The target is a periplasmic protein from Neisseriaceae, and the binder is a 64-residue minibinder.

Target sequence: MNKKTALLAALALTAAVHTASAKDIKIQENSAGLDETLTQNLANTAVSMGVKEPLTIKKSGDGVSISGSNATRCNIKLNDGKIAGVSCK

Starting binder sequence: SLEEARILRKIIRQMKRIHRQNVARIEREGGDSAAAEADKKELRRNFLKPLKEFQDRAAKEAAQ

Computed backbone of the complex, before any changes:
């Protein structure tokens, strides 16, 4: 008697959904003390400008200075928690 | 507001200028190599999403 039924393996519940986005930027040091959403926006902006991970984020004047593993460095000016200027060299 | 839109458009110009400088640097250092082409593709991918976000914000502010 071959009864190969009932494979209702209820695997479906998997919170296999990784809550992290597909692209997590590595930050080795963050001394700016800003909220997480703004920090991610700053990191994304710096990477878009060519800064290589892992990032170092420091408070600098009215914004932050972001550097990484390559020579590119960016200063990002903030106004009311929004990016108001970008300067990289 | 129109003033905020002006600020955002200036940032967009700066982002585009810096992107061109980075592309030029990659080409100067790596020429037509496969590694240089991969670097330019990654740089462009990382550039377009934040650029679009700034462009969308500028358009929204200009409509106010």
């Amino acid at each position: 008697m071959n009864k190969k039924t009932a494979l209702l393996a209820a695997l479906a519940l998997t919170a296999a959904v990784h809550t992290a986005s597909a692209k997590d930027i590595k930050i080795q040091e963050n001394s700016a003390g800003l909220d997480e959403t703004l920090t991610q926006n700053l990191a994304n902006t710096a990477v878009s400008m060519g800064v290589k991970e892992p990032l170092t984020i420091k408070k600098s004047g009215d914004g932050v200075s972001i550097s990484g593993s390559n020579a590119t460095r960016c200063n990002i000016k903030l106004n009311d928690g929004k990016i108001a200027g970008v300067s990289c060299k | 507001s129109l003033e905020e839109a002006r600020i955002l458009r200036k940032i967009i110009r700066q982002m585009k200028r810096i992107h061109r400088q980075n592309v030029a640097r990659i080409e100067r250092e790596g020429g037509d190599s496969a590694a240089a082409e991969a670097d330019k593709k990654e740089l462009r991918r990382n550039f377009l999403k934040p650029l679009k976000e700034f462009q969308d914000r500028a358009a929204k502010e200009a409509a106010q």

Nothing here comes from the bench: the structures are computed, and each effect is judged by how favorably a structure prediction model rates the interface.

## E42K

What happens when an acid on the binder's second helix becomes a base? The replacement is E42K, and it reverses the side chain's charge. What E42 touches cannot be said, because the starting design, our first incumbent, has no reliably predicted position on the target.

Computed binding goes down, and the incumbent stays. The mutant has no trustworthy placement either, so no contact explains the result. One possibility is charge: the target is rich in lysines, and a new lysine would be expected to repel them.

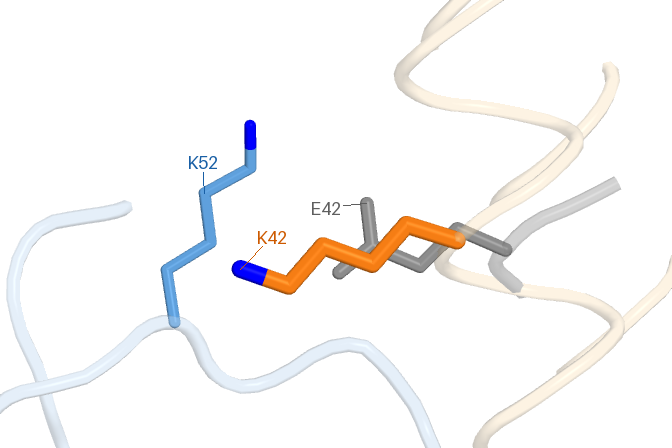
E42K on the binder, with the old side chain in gray, the new one in orange and the target's K52 in blue. These views use one predicted model apiece and draw its polar contacts as dashes; the text counts only contacts that most of the models share.

## F54L

Does a greasy position on helix 2 need a ring, or will any greasy side chain do? F54L swaps an aromatic side chain for a smaller, flexible one. The contacts of F54 are still unknown, since the incumbent remains unplaced.

The mutant comes out behind in the prediction and is set aside. It too lacks a dependable pose. Leucine keeps the oily character but gives up the flat ring, so the loss of aromatic surface may matter.

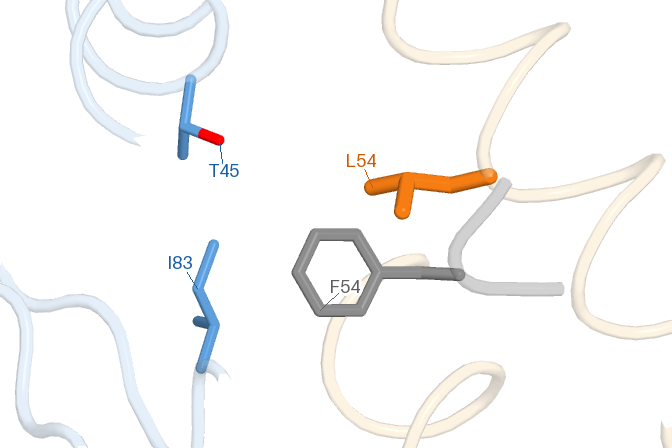
F54L on the binder, shown with T45 and I83 of the target.

## L43Y

Can binder residue L43, also on helix 2, grow into something larger? L43Y brings in a ring and a hydroxyl group. Again, the old residue has no contacts we can trust.

This replacement is expected to reduce affinity, so the incumbent is unchanged. The new tyrosine cannot be placed with confidence. Its extra bulk and polarity may be unwelcome, though no contact shows this directly.

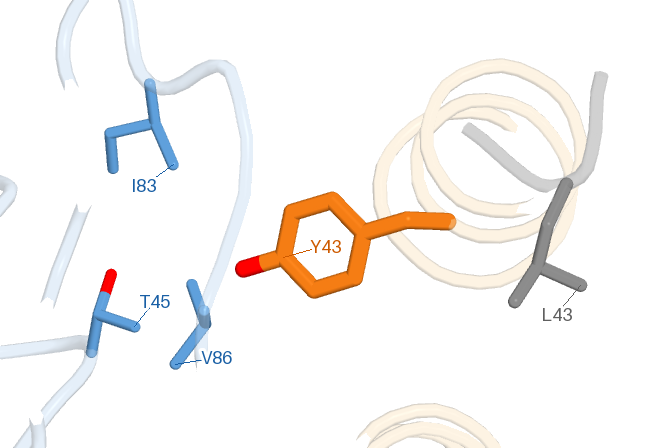
L43Y, with the old binder laid onto the new pose and the target's T45, I83 and V86 drawn.

## F47L

If F54 raises the question of a ring, what about the binder's other helix 2 phenylalanine? F47L makes the same exchange at a different address, and the partners of F47 are equally uncertain.

The mutant underperforms in silico, and the starting design is kept. With neither version confidently docked, the contacts are silent. The lost aromatic surface is again a reasonable suspect, no more.

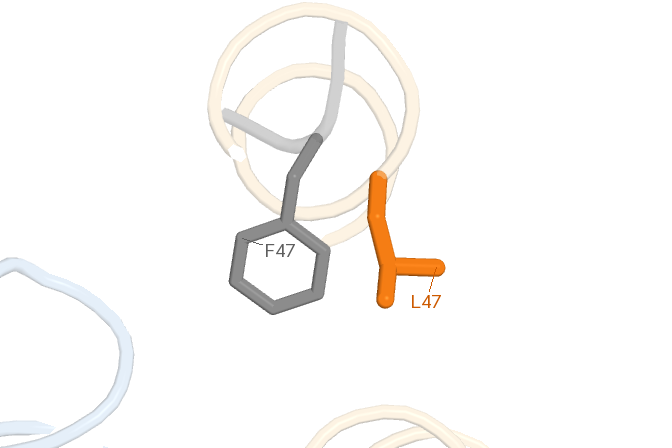
F47L, with the old binder laid onto the new pose and no target residue close enough to be drawn.

## L43A

Suppose L43 shrinks instead of growing. L43A cuts the side chain down to a single methyl group, while the role of the original leucine remains unresolved.

Computed binding drops here too, and the incumbent survives. The mutant's pose is no clearer. Since tyrosine and alanine both fall short at this position, a mid-sized greasy side chain may suit it best, whether it serves the interface or the binder's own fold.

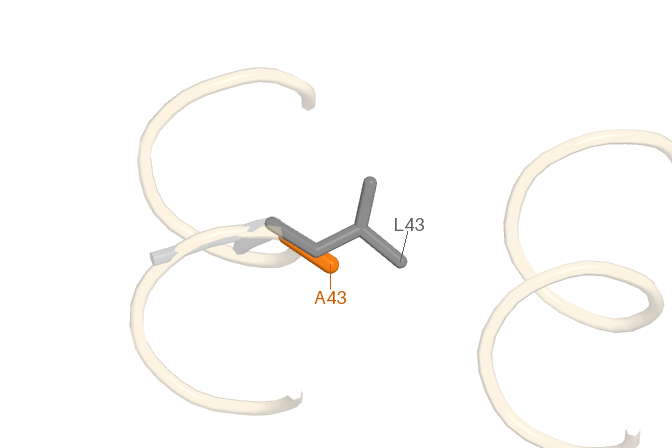
L43A, with the old binder laid onto the new pose and no target residue close enough to be drawn.

## K60I

What could a change near the far end of helix 2 do? K60I trades a long, charged side chain for a greasy one. As before, the contacts of K60 cannot be read.

The mutant far outperforms the incumbent in silico and takes its place. Now the complex has a pose that can be read, yet I60 itself makes no lasting contact with the target. The contacts therefore do not explain the gain; a greasy residue might help the binder hold its own shape, but that is a guess.

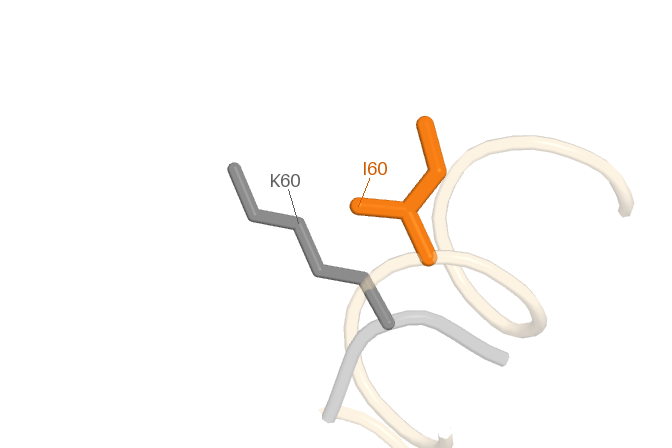
K60I on the binder, with no target residue close enough to be drawn.

## F54Y

With a readable pose, we can ask about F54 again: is a ring with a hydroxyl as good as a plain one? In the incumbent, F54 rests against I83 of the target. F54Y keeps the ring and adds a polar group.

Computed binding falls steeply, and the incumbent holds. Y54 turns to the target's T45, touching it and forming a hydrogen bond, while the I83 contact goes. On helix 1, the binder's I11, Q14 and I18 all lose V86, though M15 gains M49. The likely reason is that a polar hydroxyl fits poorly beside greasy I83, and one new hydrogen bond does not make up for it.

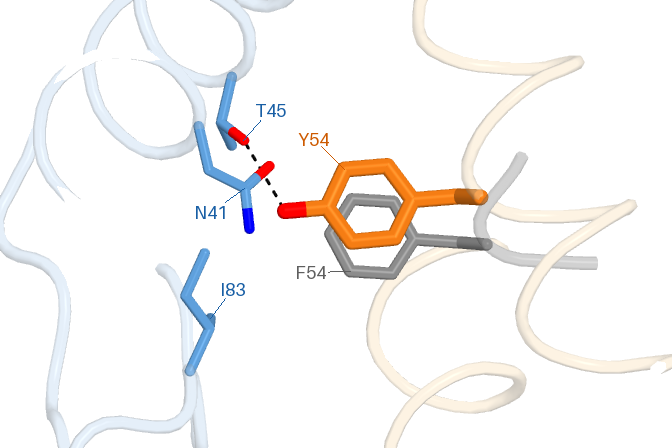
F54Y on the binder, shown with N41, T45 and I83 of the target.

## Q21E

Can a residue matter if it makes no steady contact? Q21, on binder helix 1, is such a residue. Q21E barely alters its size but gives it a negative charge.

The mutant lands far behind in the prediction and is not carried forward. The confident placement disappears. Lost contacts cannot account for this, as Q21 had none to lose; the added charge is the obvious difference, but how it acts is not visible.

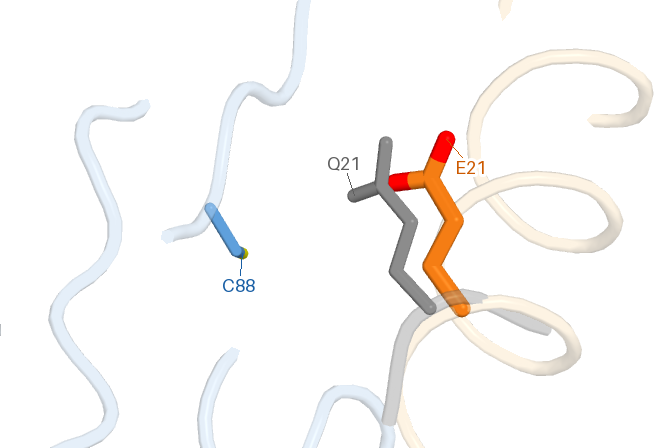
Q21E on the binder, shown with C88 of the target.

## P50N

Would a side chain able to hydrogen bond do better than proline beside a serine? The binder's P50, on helix 2, sits against S48 of the target. P50N offers that serine an amide.

The replacement is expected to reduce affinity sharply, and P50 stays. N50 does make the hydrogen bond to S48 and keeps touching it. M15 also reaches M49, but Q14 loses V86 and N46 loses V47. A polar amide may simply cost more here than its hydrogen bond returns.

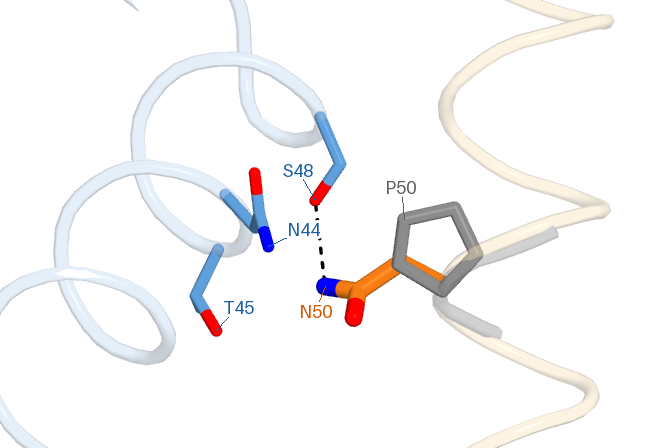
P50N on the binder, shown with N44, T45 and S48 of the target.

## N46S

How much does a slightly shorter polar side chain change? In the incumbent, the binder's N46 lies against V47 of the target. N46S keeps a polar group but trims its reach.

Computed binding goes down by a large margin, leaving the incumbent in place. The mutant no longer docks with confidence, so its new contacts are unknown. Serine's smaller size may leave V47 less well covered.

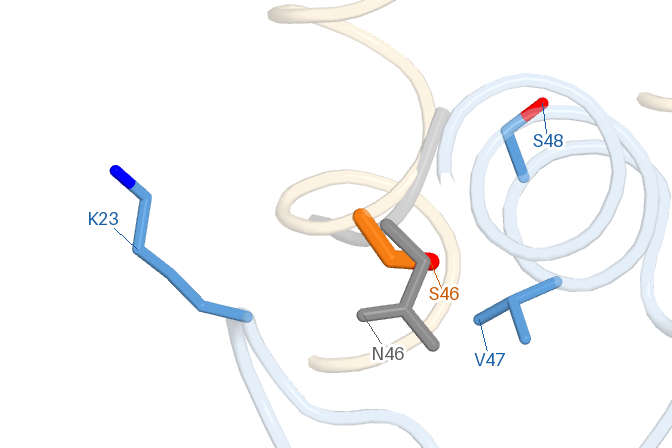
N46S on the binder, shown with K23, V47 and S48 of the target.

## R25N

What if a long, positively charged arm becomes a short, neutral one? R25, on binder helix 1, hydrogen bonds to T72 in a target loop. R25N removes both the length and the charge.

The mutant underperforms badly in silico, and R25 is retained. No reliable pose remains to show what N25 does. Asparagine is probably too short to span the same distance to T72.

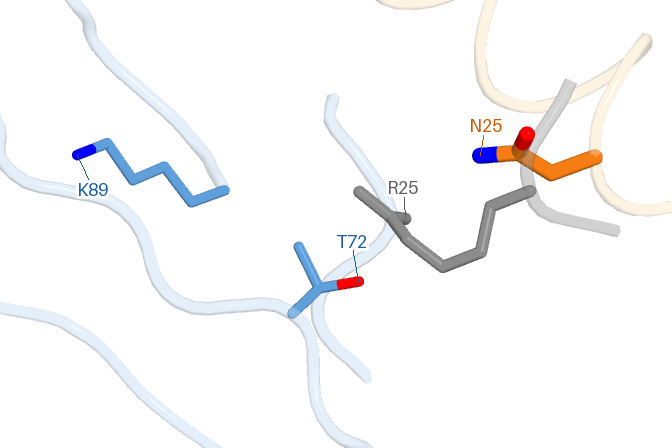
R25N on the binder, shown with T72 and K89 of the target.

## N22E

Can an acid stand in for an amide that is already hydrogen bonded? The side chain of the binder's N22 bonds to the backbone of M49 on the target. N22E makes it longer and negatively charged.

The prediction puts this mutant far behind, so the incumbent continues. Its placement is lost. A neutral amide and a charged acid do not form the same hydrogen bonds, which may be why the swap fails.

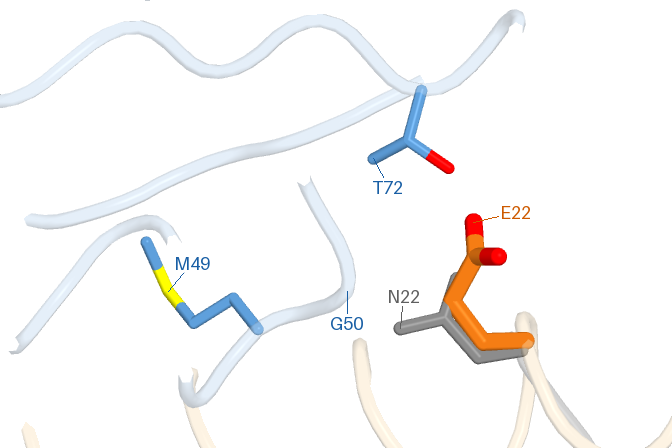
N22E, with the mutant laid onto the earlier design's pose and the target's M49, G50 and T72 drawn.

## I7Y

Is there room for a ring near the start of helix 1? The binder's I7 rests on A84, a small residue in a target strand. I7Y covers more surface but adds bulk and a hydroxyl.

Computed affinity drops heavily, and I7 remains. The tyrosine has no confident position. It may be too large, or too polar, for the place the isoleucine fills.

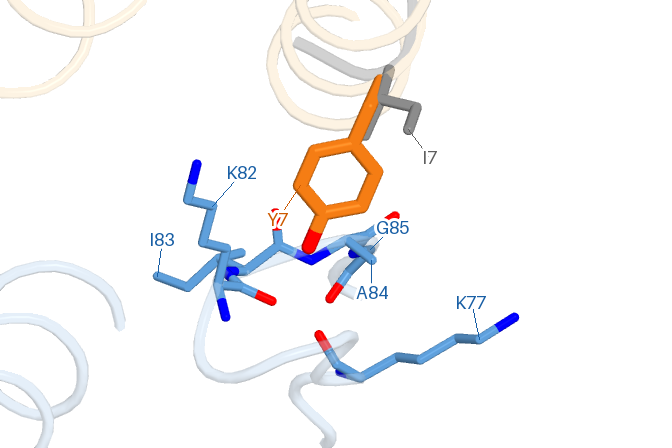
I7Y, with the mutant laid onto the earlier design's pose and the target's K77, K82, I83, A84 and G85 drawn.

## K10L

When a lysine only grazes its neighbor, would a greasy residue use the spot better? The binder's K10 has just a light contact with the target's A84. K10L exchanges its charge for oily surface.

The answer in the prediction is a clear no: the mutant comes out far behind and is dropped. Its pose is not dependable. Leucine's side chain cannot hydrogen bond or carry charge, and the position may need one of those abilities.

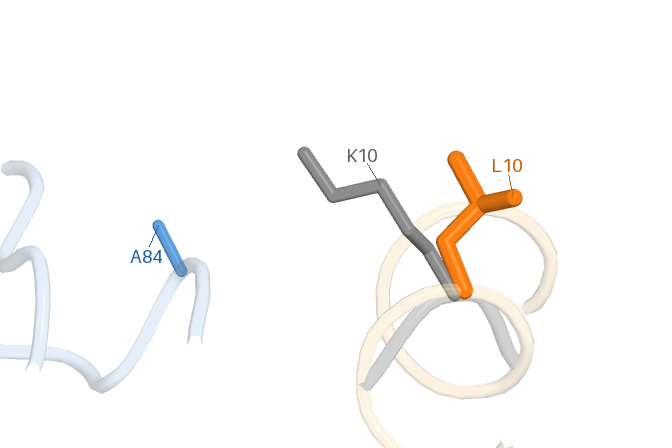
K10L, with the mutant laid onto the earlier design's pose and the target's A84 drawn.

## P50A

Asparagine has been tried at position 50; what about something small and plain? P50 still sits against the target's S48. P50A leaves only a methyl group.

This mutant comes out ahead and becomes the new incumbent, now carrying I60 and A50. A50 merely brushes S48, while M15 and F47 of the binder both gain M49. There are losses too: I11 and Q14 leave V86, and N46 leaves V47. A small, nonpolar residue seems to suit this position better than a polar amide, perhaps by letting the neighbors settle on M49.

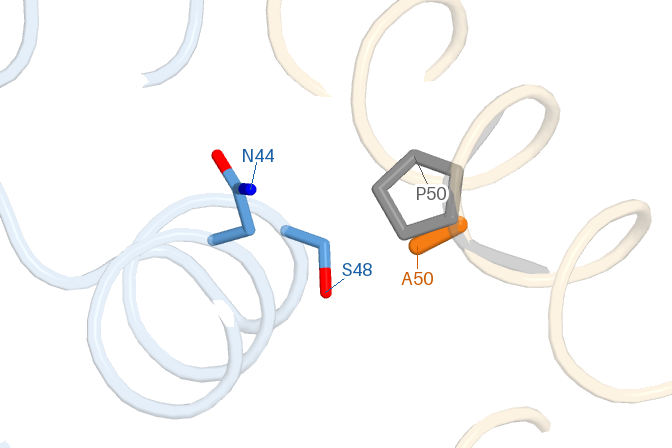
P50A on the binder, shown with N44 and S48 of the target.

## I18L

Isoleucine and leucine have the same atoms, differently branched. Does the target notice? The binder's I18 touches M49, V86, S87 and C88. I18L preserves size and greasiness but alters shape.

Computed binding falls a long way, so I18 is kept. The mutant's pose cannot be trusted. With size and polarity matched, shape is the likeliest cause.

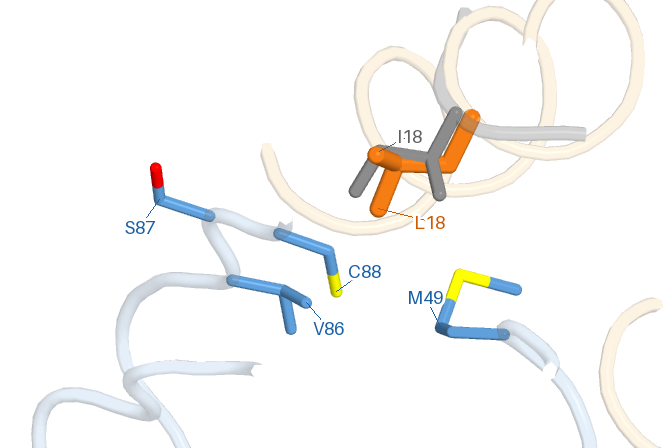
I18L, with the mutant laid onto the earlier design's pose and the target's M49, V86, S87 and C88 drawn.

## I11V

What does removing one carbon do at a busy greasy contact? The binder's I11 lies against I83 and A84 of the target. I11V is slightly smaller and just as nonpolar.

The replacement is expected to enhance affinity, and its mutant becomes the incumbent. V11 keeps both partners, and F54 gains contact with I83. The slimmer side chain may let the helices sit a little better against the strand.

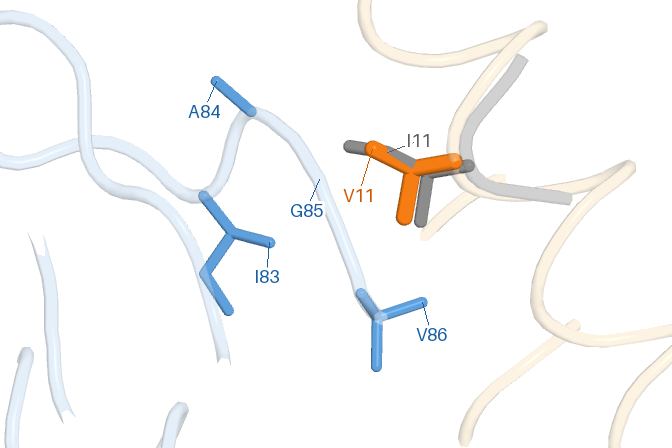
I11V on the binder, shown with I83, A84, G85 and V86 of the target.

## What this target wants from a binder

The best design overall is this I11V mutant, which combines K60I, P50A and I11V. It is predicted to be far better than the start, with a confident interface.

Final binder sequence: SLEEARILRKVIRQMKRIHRQNVARIEREGGDSAAAEADKKELRRNFLKALKEFQDRAAIEAAQ

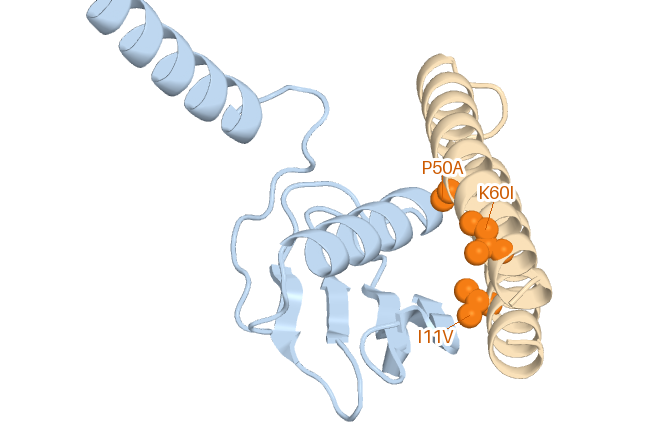
The whole final complex, with the target in pale blue, the binder in pale orange and the side chains that differ from the start as orange spheres.

The predictions favor a greasy stripe along binder helix 1, facing the target strand from I83 to C88 and nearby M49. I7 meets A84, V11 meets I83 and A84, M15 meets M49, and I18 spans M49, V86, S87 and C88. These positions want compact, nonpolar side chains of the right shape: tyrosine fails at 7 and leucine at 18, while valine helps at 11.

Helix 2 adds two rings, F47 on M49 and F54 on I83. Leucine does worse at both, although those tests lacked a clear pose, and tyrosine does much worse at 54. Position 50 favors small and nonpolar over polar.

Polar side chains work where they have a partner. K10, Q14 and N22 hydrogen bond to the backbones of A84, V86 and M49, while E4 and D39 form salt bridges with the target's K82 and K52. The predictions advise against leucine at 10 and acid at 22. N46 and R25 also resist the shortening tried, but N46 loses its V47 contact in the improved P50A mutant, so that contact alone is not essential.

Finally, be careful with residues that seem idle. A charge at 21 is predicted to hurt and a greasy residue at 60 to help greatly, and direct contacts explain neither.